# Substitutions in an antibody Fv designed against a Paenibacillus GIY-YIG protein

The target was a GIY-YIG domain-containing protein from Paenibacillus.

Target sequence: MEKSKRKELAYNYAHSHRPMGVYRIVNTRNDKAFVGSSLNLDGVWNKHKFMLDIGNHDNKALQADWKEYGEKAFVFEILEQIKPEEDFVAEVSELAKYRKLLPDMENKWLEQLSPYGDRGYLKKK

Starting Fv, numbered sequentially along each chain: VH: EVTLKESGPALVKPTQTLTLTCTFSGFSLATGPMDVGWIRQPPGKALEWLANIDHLDQKYYNPSLKNRLTISKDTSKNQVVLTMTNMDPVDTATYYCARIHVGRFAVWGQGTMVTVSS VL: DIQMTQSPSSLSASVGDRVTITCLASEDIYYALAWYQQKPGKAPKLLIYAADVLQSGVPSRFSGSGSGTDYTLTISSLQPEDFATYYCQQYDSSSTTFGGGTKVEIK

Predicted complex (target, then binder):
Amino acid sequence: MEKSKRKELAYNYAHSHRPMGVYRIVNTRNDKAFVGSSLNLDGVWNKHKFMLDIGNHDNKALQADWKEYGEKAFVFEILEQIKPEEDFVAEVSELAKYRKLLPDMENKWLEQLSPYGDRGYLKKK
Amino acid sequence: EVTLKESGPALVKPTQTLTLTCTFSGFSLATGPMDVGWIRQPPGKALEWLANIDHLDQKYYNPSLKNRLTISKDTSKNQVVLTMTNMDPVDTATYYCARIHVGRFAVWGQGTMVTVSS
Amino acid sequence: DIQMTQSPSSLSASVGDRVTITCLASEDIYYALAWYQQKPGKAPKLLIYAADVLQSGVPSRFSGSGSGTDYTLTISSLQPEDFATYYCQQYDSSSTTFGGGTKVEIK
């Protein structure tokens, strides 16, 4: 492999390593949505699927529909990604500043999507 | 309420490139989840899907036309733009843009008729 | 490519008739099917999505059913405003496709 290809691959990995942001899970059979945020968008869907598959998900309405409709009925969509600063490194200390941003971003999407009652799996506070 | 309106030339000569715009009212492309598609319909014939663009700027094209189509967003003008190259008389059709919700076309524009003729 | 075969291509019916339109997909589309109504000179209007869910504002005489590859739109009692062309759409794949349409005409 040429040196320039190796450098390009390493650069792309380091700069795309940790997408963060706001997402939704949509039940395509009834349009109900779950909205959340994560510092690790690559892994959050798998965590939801694991908890739903073993029957131990915290959201009881989502758990019930997962059992009724099955995994294929649900789609995971990224709503918005955080674009970190150029020299961002995914360490615990650096993640703390992005952790402070996620609640405001999530609230924006909650206001737009209103995933409550007949429209979704969340409860309005 | 979100509304959509198509605009572009009513007449295009063969081989020319068609550029169509879909303009949104009641919604900002810069701040909300807006997935948009283009569909055409030749006079008296069936609907034919052309292209979709999602809120993360991922693009999907009808495989039979993908070499001729380009879809993009212009968030400064609140528009989605479709470009179709090498127009031919068989491409004469009404062109629609539509808002997509989880794969289906939930809200349609009124359509714009494009005639391809010398 | 998922091909959608819609039948019949046209039909004649009277007000009050029960009308049934079918769409066959070339492979399982897992309820990812929508139905549209189009009147002459107008844009299509979404009637049903997810095979059997009625879009808000659509009269209850419209219903959808089916699974796998076979899907059906039913109008239980045809009204004068229902004379139109109807299209199905699969959206299971990122390359969405429409059926060929069914024109419902007055007898």

All structures and binding outcomes described here were computed, and none was measured experimentally.

## Round 1: heavy L56I

The first substitution considered, heavy L56I in CDR-H2, tended to worsen predicted binding. It moved the side chain's branch point closer to the backbone, but neither Fv could be placed reliably on the target, so no contact explained the difference. The starting design remained the incumbent.

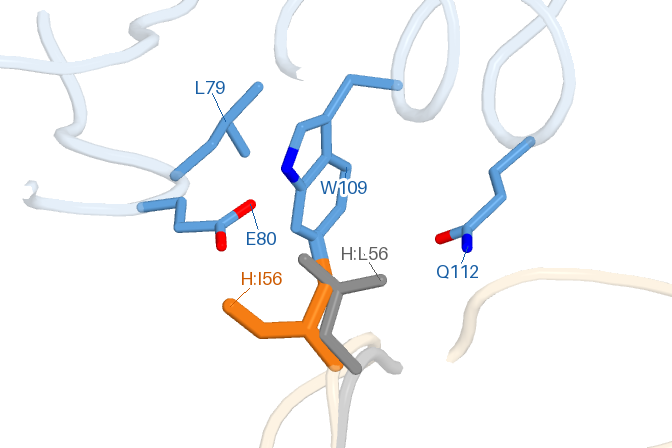
Heavy L56I near target Leu79, Glu80, Trp109 and Gln112, with the earlier binder superposed on the new pose, the old side chain gray, the new one orange and target residues blue. Each close-up shows one of several predicted models, with close polar atoms joined by dashes; a bond that most other predictions lack is treated as absent in the text.

## Round 2: light V53N

Light V53N read as a probable large gain in predicted affinity. With valine at this CDR-L2 position, the Fv had lacked a dependable binding mode. With asparagine it acquired one, in which the new side chain grazed target loop residues Arg29 and Asn30. An amide plausibly suited this polar loop better than a hydrophobic group, although such marginal contact did not explain the size of the gain. The variant became the incumbent.

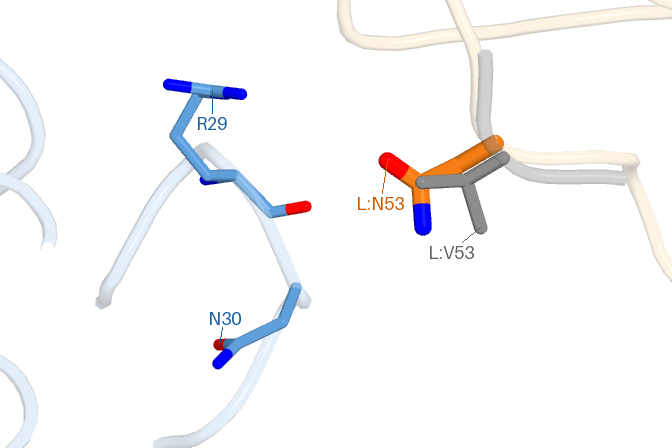
Light V53N beside target Arg29 and Asn30.

## Round 3: light Y49R

Against the target, the light Y49R variant was predicted to perform worse than the incumbent. The framework tyrosine had rested against target Asp31, and arginine kept that contact while adding a salt bridge. An ion pair may have been too little compensation for desolvating and ordering a long, flexible side chain in place of a rigid ring. Tyrosine was retained.

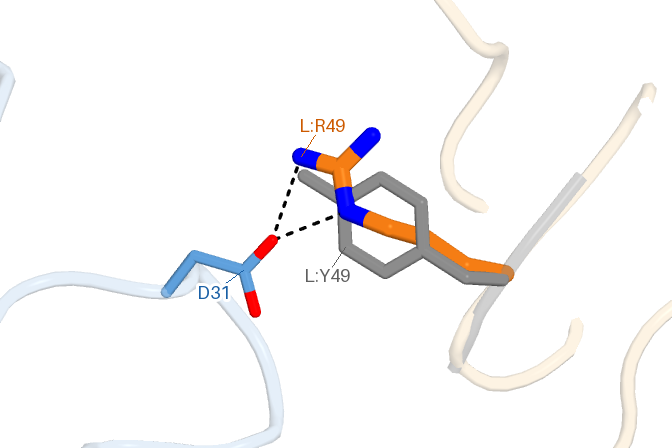
Light Y49R beside target Asp31.

## Round 4: light A50Y

In terms of modelled binding, light A50Y was a long step backward. The CDR-L2 alanine had only brushed target Thr28 and Arg29, and with tyrosine the Fv no longer had a reliable placement. The slight contact may have marked a narrow gap with room for little more than a methyl group. The substitution was discarded.

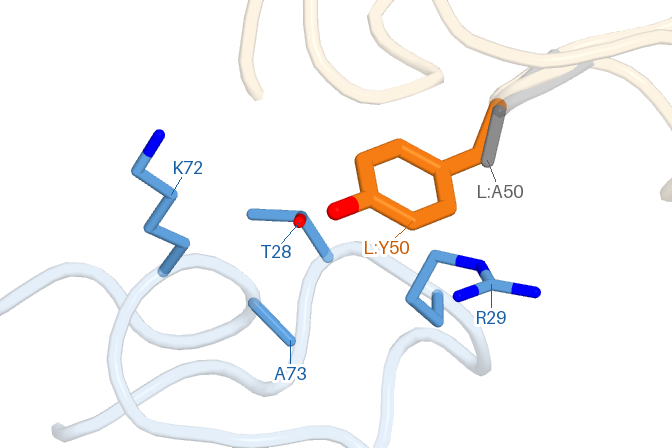
Light A50Y superposed on the earlier pose, with target Thr28, Arg29, Lys72 and Ala73.

## Round 5: heavy H55R

On this prediction, heavy H55R made binding much weaker. The CDR-H2 histidine had lain against Glu77 and Leu79 on a target strand and hydrogen-bonded to the backbone of Ile78 between them. Arginine left the binding mode uncertain, despite a charge complementary to target Glu77. The site appeared to depend on the compact ring's shape and hydrogen-bond geometry, and histidine was kept.

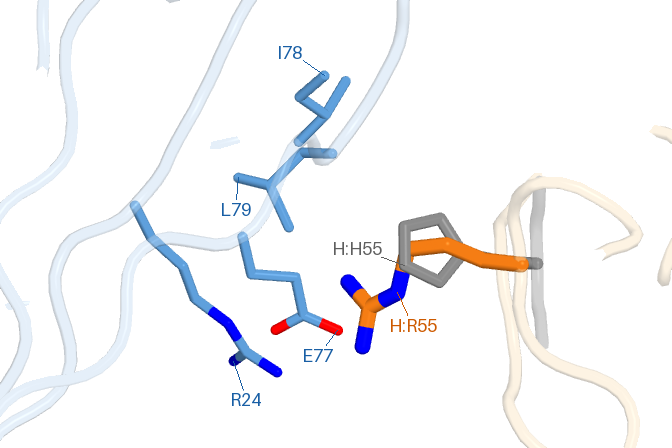
Heavy H55R superposed on the earlier pose, with target Arg24, Glu77, Ile78 and Leu79.

## Round 6: heavy A30Y

Heavy A30Y, considered next, tended to improve predicted binding. The CDR-H1 alanine had made no consistent target contact, whereas tyrosine reached far enough to hydrogen-bond to target Arg24. Neighbouring heavy Thr31 gained hydrogen bonds to target Arg119 and the backbone of target Gln112, while heavy Val102 lost its packing against target Thr28. The benefit may therefore have come from closer engagement of CDR-H1 as a whole. The substitution was carried forward.

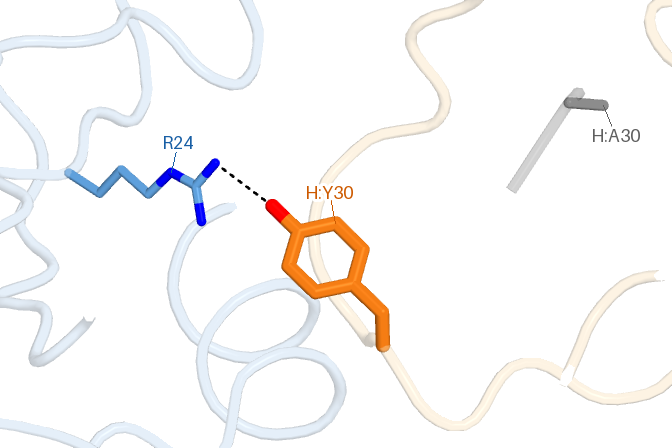
Heavy A30Y beside target Arg24, with the earlier binder superposed on the new pose.

## Round 7: heavy P33H

The likely reading of heavy P33H was a loss of predicted affinity. Proline had packed against target Arg24 and Leu79, but histidine met target Trp109 instead. Elsewhere in CDR-H1, heavy Tyr30 lost its hydrogen bond to target Arg24, and heavy Thr31 lost its hydrogen bonds with target Gln112. Proline's constrained backbone had probably helped to present this loop to the target. The incumbent stood.

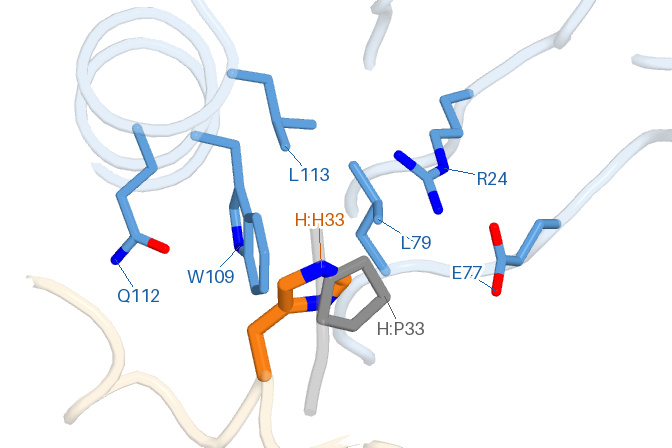
Heavy P33H among target Arg24, Glu77, Leu79, Trp109, Gln112 and Leu113.

## Round 8: heavy L56I

In this later background, heavy L56I performed about on par with the incumbent in the predictions. Both isomers packed against target Ile78. Heavy His55 gained packing on that residue too, while heavy Tyr30 lost its hydrogen bond to target Arg24 and heavy Thr31 lost packing and a hydrogen bond at target Gln112. These changes either offset one another or mattered little. Isoleucine had thus shown no advantage in either background, and leucine stayed.

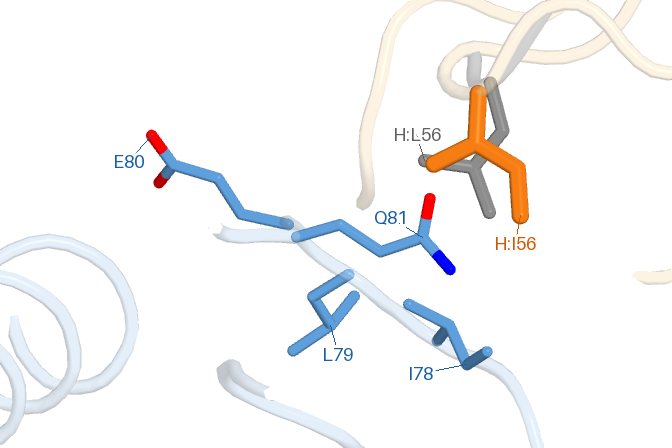
Heavy L56I alongside target Ile78, Leu79, Glu80 and Gln81.

## Round 9: heavy H55K

For computed binding, heavy H55K was a large setback. Histidine's packing against target Glu77 and Leu79, and its bond to the target Ile78 backbone, gave way to a complex with no dependable arrangement. Lysine thus behaved as arginine had, supporting the inference that a flexible cation could not stand in for the ring. The incumbent was unchanged.

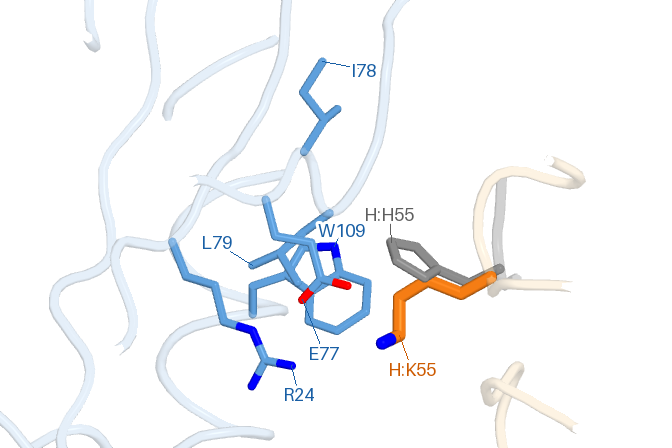
Heavy H55K superposed on the earlier pose, with target Arg24, Glu77, Ile78, Leu79 and Trp109.

## Round 10: light A50F

As modelled, light A50F made binding far weaker. Alanine had skimmed target Thr28 and Arg29, whereas the phenylalanine variant could not be positioned with confidence. Because phenylalanine lacks tyrosine's hydroxyl, their shared outcome pointed to ring bulk as the likely difficulty. Alanine was retained.

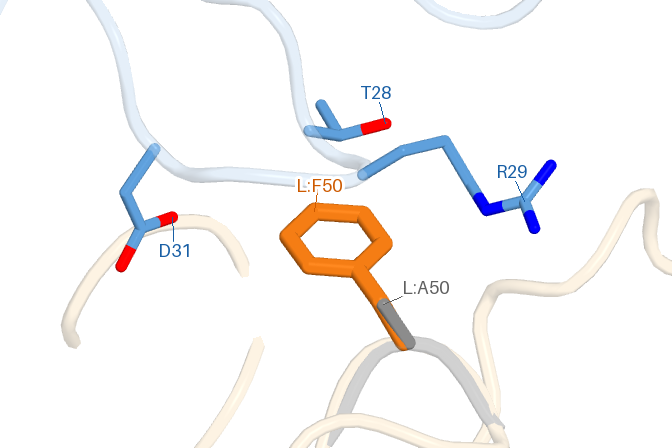
Light A50F superposed on the earlier pose, with target Thr28, Arg29 and Asp31.

## Round 11: heavy V102I

The next case, heavy V102I, tended to improve predicted binding. The CDR-H3 valine had made only glancing contact with target Arg24, Val26 and Thr28. Isoleucine, one carbon larger, packed against target strand residue Val26, plausibly filling a small hydrophobic gap.

CDR-H1 contacts also shifted. Heavy Tyr30 exchanged its bond to target Arg24 for packing on target Ser114 and Arg119 and a backbone-to-backbone hydrogen bond with target Gln112. Heavy Thr31 lost its packing on that glutamine and its bond to the glutamine's backbone. The variant became the incumbent.

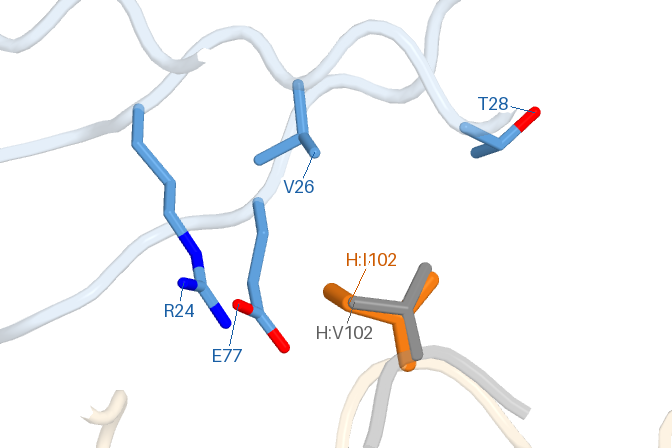
Heavy V102I among target Arg24, Val26, Thr28 and Glu77.

## Round 12: heavy I102F

Heavy I102F read as a probable large loss of predicted affinity. Phenylalanine kept the contact with target Val26 and added target Arg24 and Glu77, but the backbone of heavy Gly32 lost its hydrogen bond to target Gln112. Although the ring touched more of the target, it may have been too large to fit without disturbing CDR-H1. Isoleucine was kept.

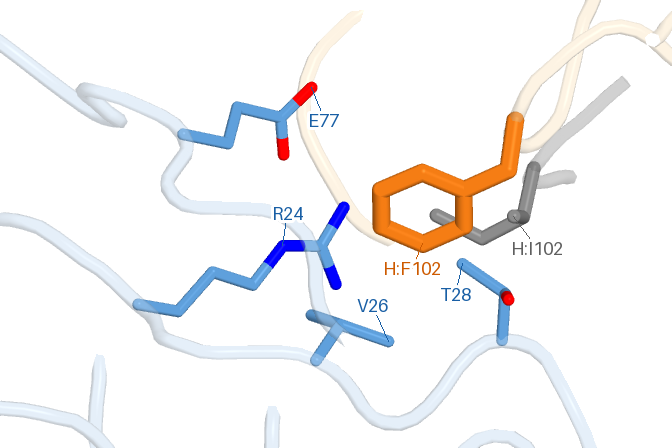
Heavy I102F among target Arg24, Val26, Thr28 and Glu77.

## Round 13: light Y31D

Against the target, the light Y31D variant was computed to perform far worse than the incumbent. The CDR-L1 tyrosine had packed against target Arg29, and aspartate formed a salt bridge there instead. Adjacent light Tyr30 lost its bond to the target Tyr69 backbone and its packing on target Ala73. Heavy Tyr30 lost its backbone bond with target Gln112, although heavy Pro33 gained contact with target Arg24. The ring may have steadied the orientation of the whole Fv, and it was retained.

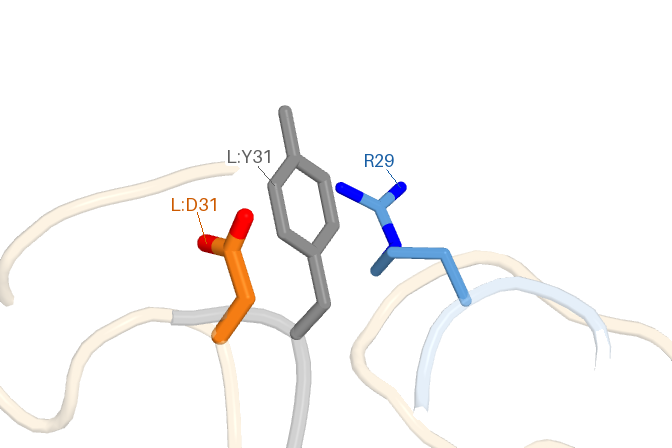
Light Y31D beside target Arg29.

## Round 14: heavy R99T

In terms of predicted binding, heavy R99T was a large step backward. Neither side chain at this CDR-H3 position touched the target consistently, so direct contacts offered no explanation. Heavy Tyr30, however, lost its backbone bond with target Gln112 and its packing on target Ser114 and Arg119, suggesting that arginine supported the heavy-chain loops from within. The substitution was not adopted.

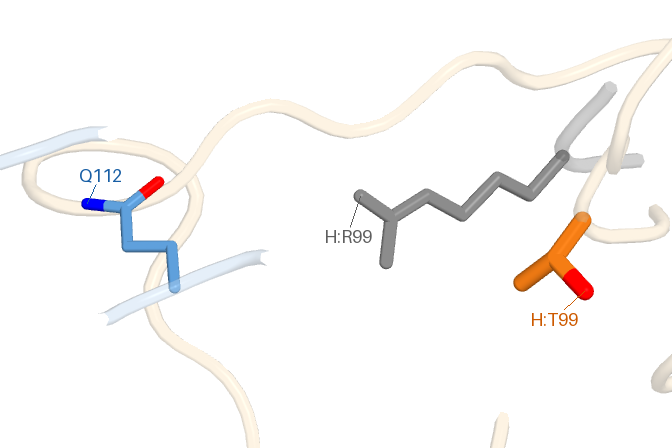
Heavy R99T shown with target Gln112.

## The final design and what the predictions favored

The best design combined light V53N, heavy A30Y and heavy V102I. It had a confidently modelled interface and was predicted to bind far better than the start.

Final Fv: VH: EVTLKESGPALVKPTQTLTLTCTFSGFSLYTGPMDVGWIRQPPGKALEWLANIDHLDQKYYNPSLKNRLTISKDTSKNQVVLTMTNMDPVDTATYYCARIHIGRFAVWGQGTMVTVSS VL: DIQMTQSPSSLSASVGDRVTITCLASEDIYYALAWYQQKPGKAPKLLIYAADNLQSGVPSRFSGSGSGTDYTLTISSLQPEDFATYYCQQYDSSSTTFGGGTKVEIK

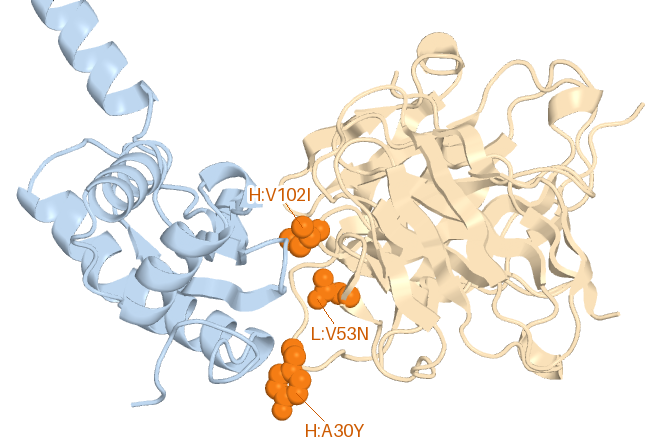
The final complex, with the target pale blue, the binder pale orange and side chains that differ from the start as orange spheres.

On the heavy chain, the predictions favored a CDR-H1 whose backbone at positions 30 to 32 hydrogen-bonded to the target's helical Gln112. Flanking those bonds, heavy Tyr30 lay against target Ser114 and Arg119, and rigid heavy Pro33 against target Leu79 and Trp109. The target strands were best met by histidine at heavy 55, an aliphatic residue at heavy 56 beside target Ile78, and isoleucine at heavy 102, where valine seemed too small and phenylalanine too large. Heavy Arg99 was favored despite lacking steady target contact.

On the light chain, the preferred partners for the target loop around Arg29 and the adjoining Asp31 were tyrosines at light 31 and 49, a small residue at light 50, and light Asn53, which in the final model hydrogen-bonded to the target Arg29 backbone. Light Tyr30 engaged target Tyr69, Lys72 and Ala73, heavy Arg104 formed a salt bridge with target Asp31, and heavy Asp35 sat near the like charge of target Glu77, but these three positions were never varied.

The predictions disfavored aromatic bulk at light 50 and heavy 102, long cationic side chains at heavy 55, histidine at heavy 33, and trading tyrosine packing for a salt bridge at light 31 or 49.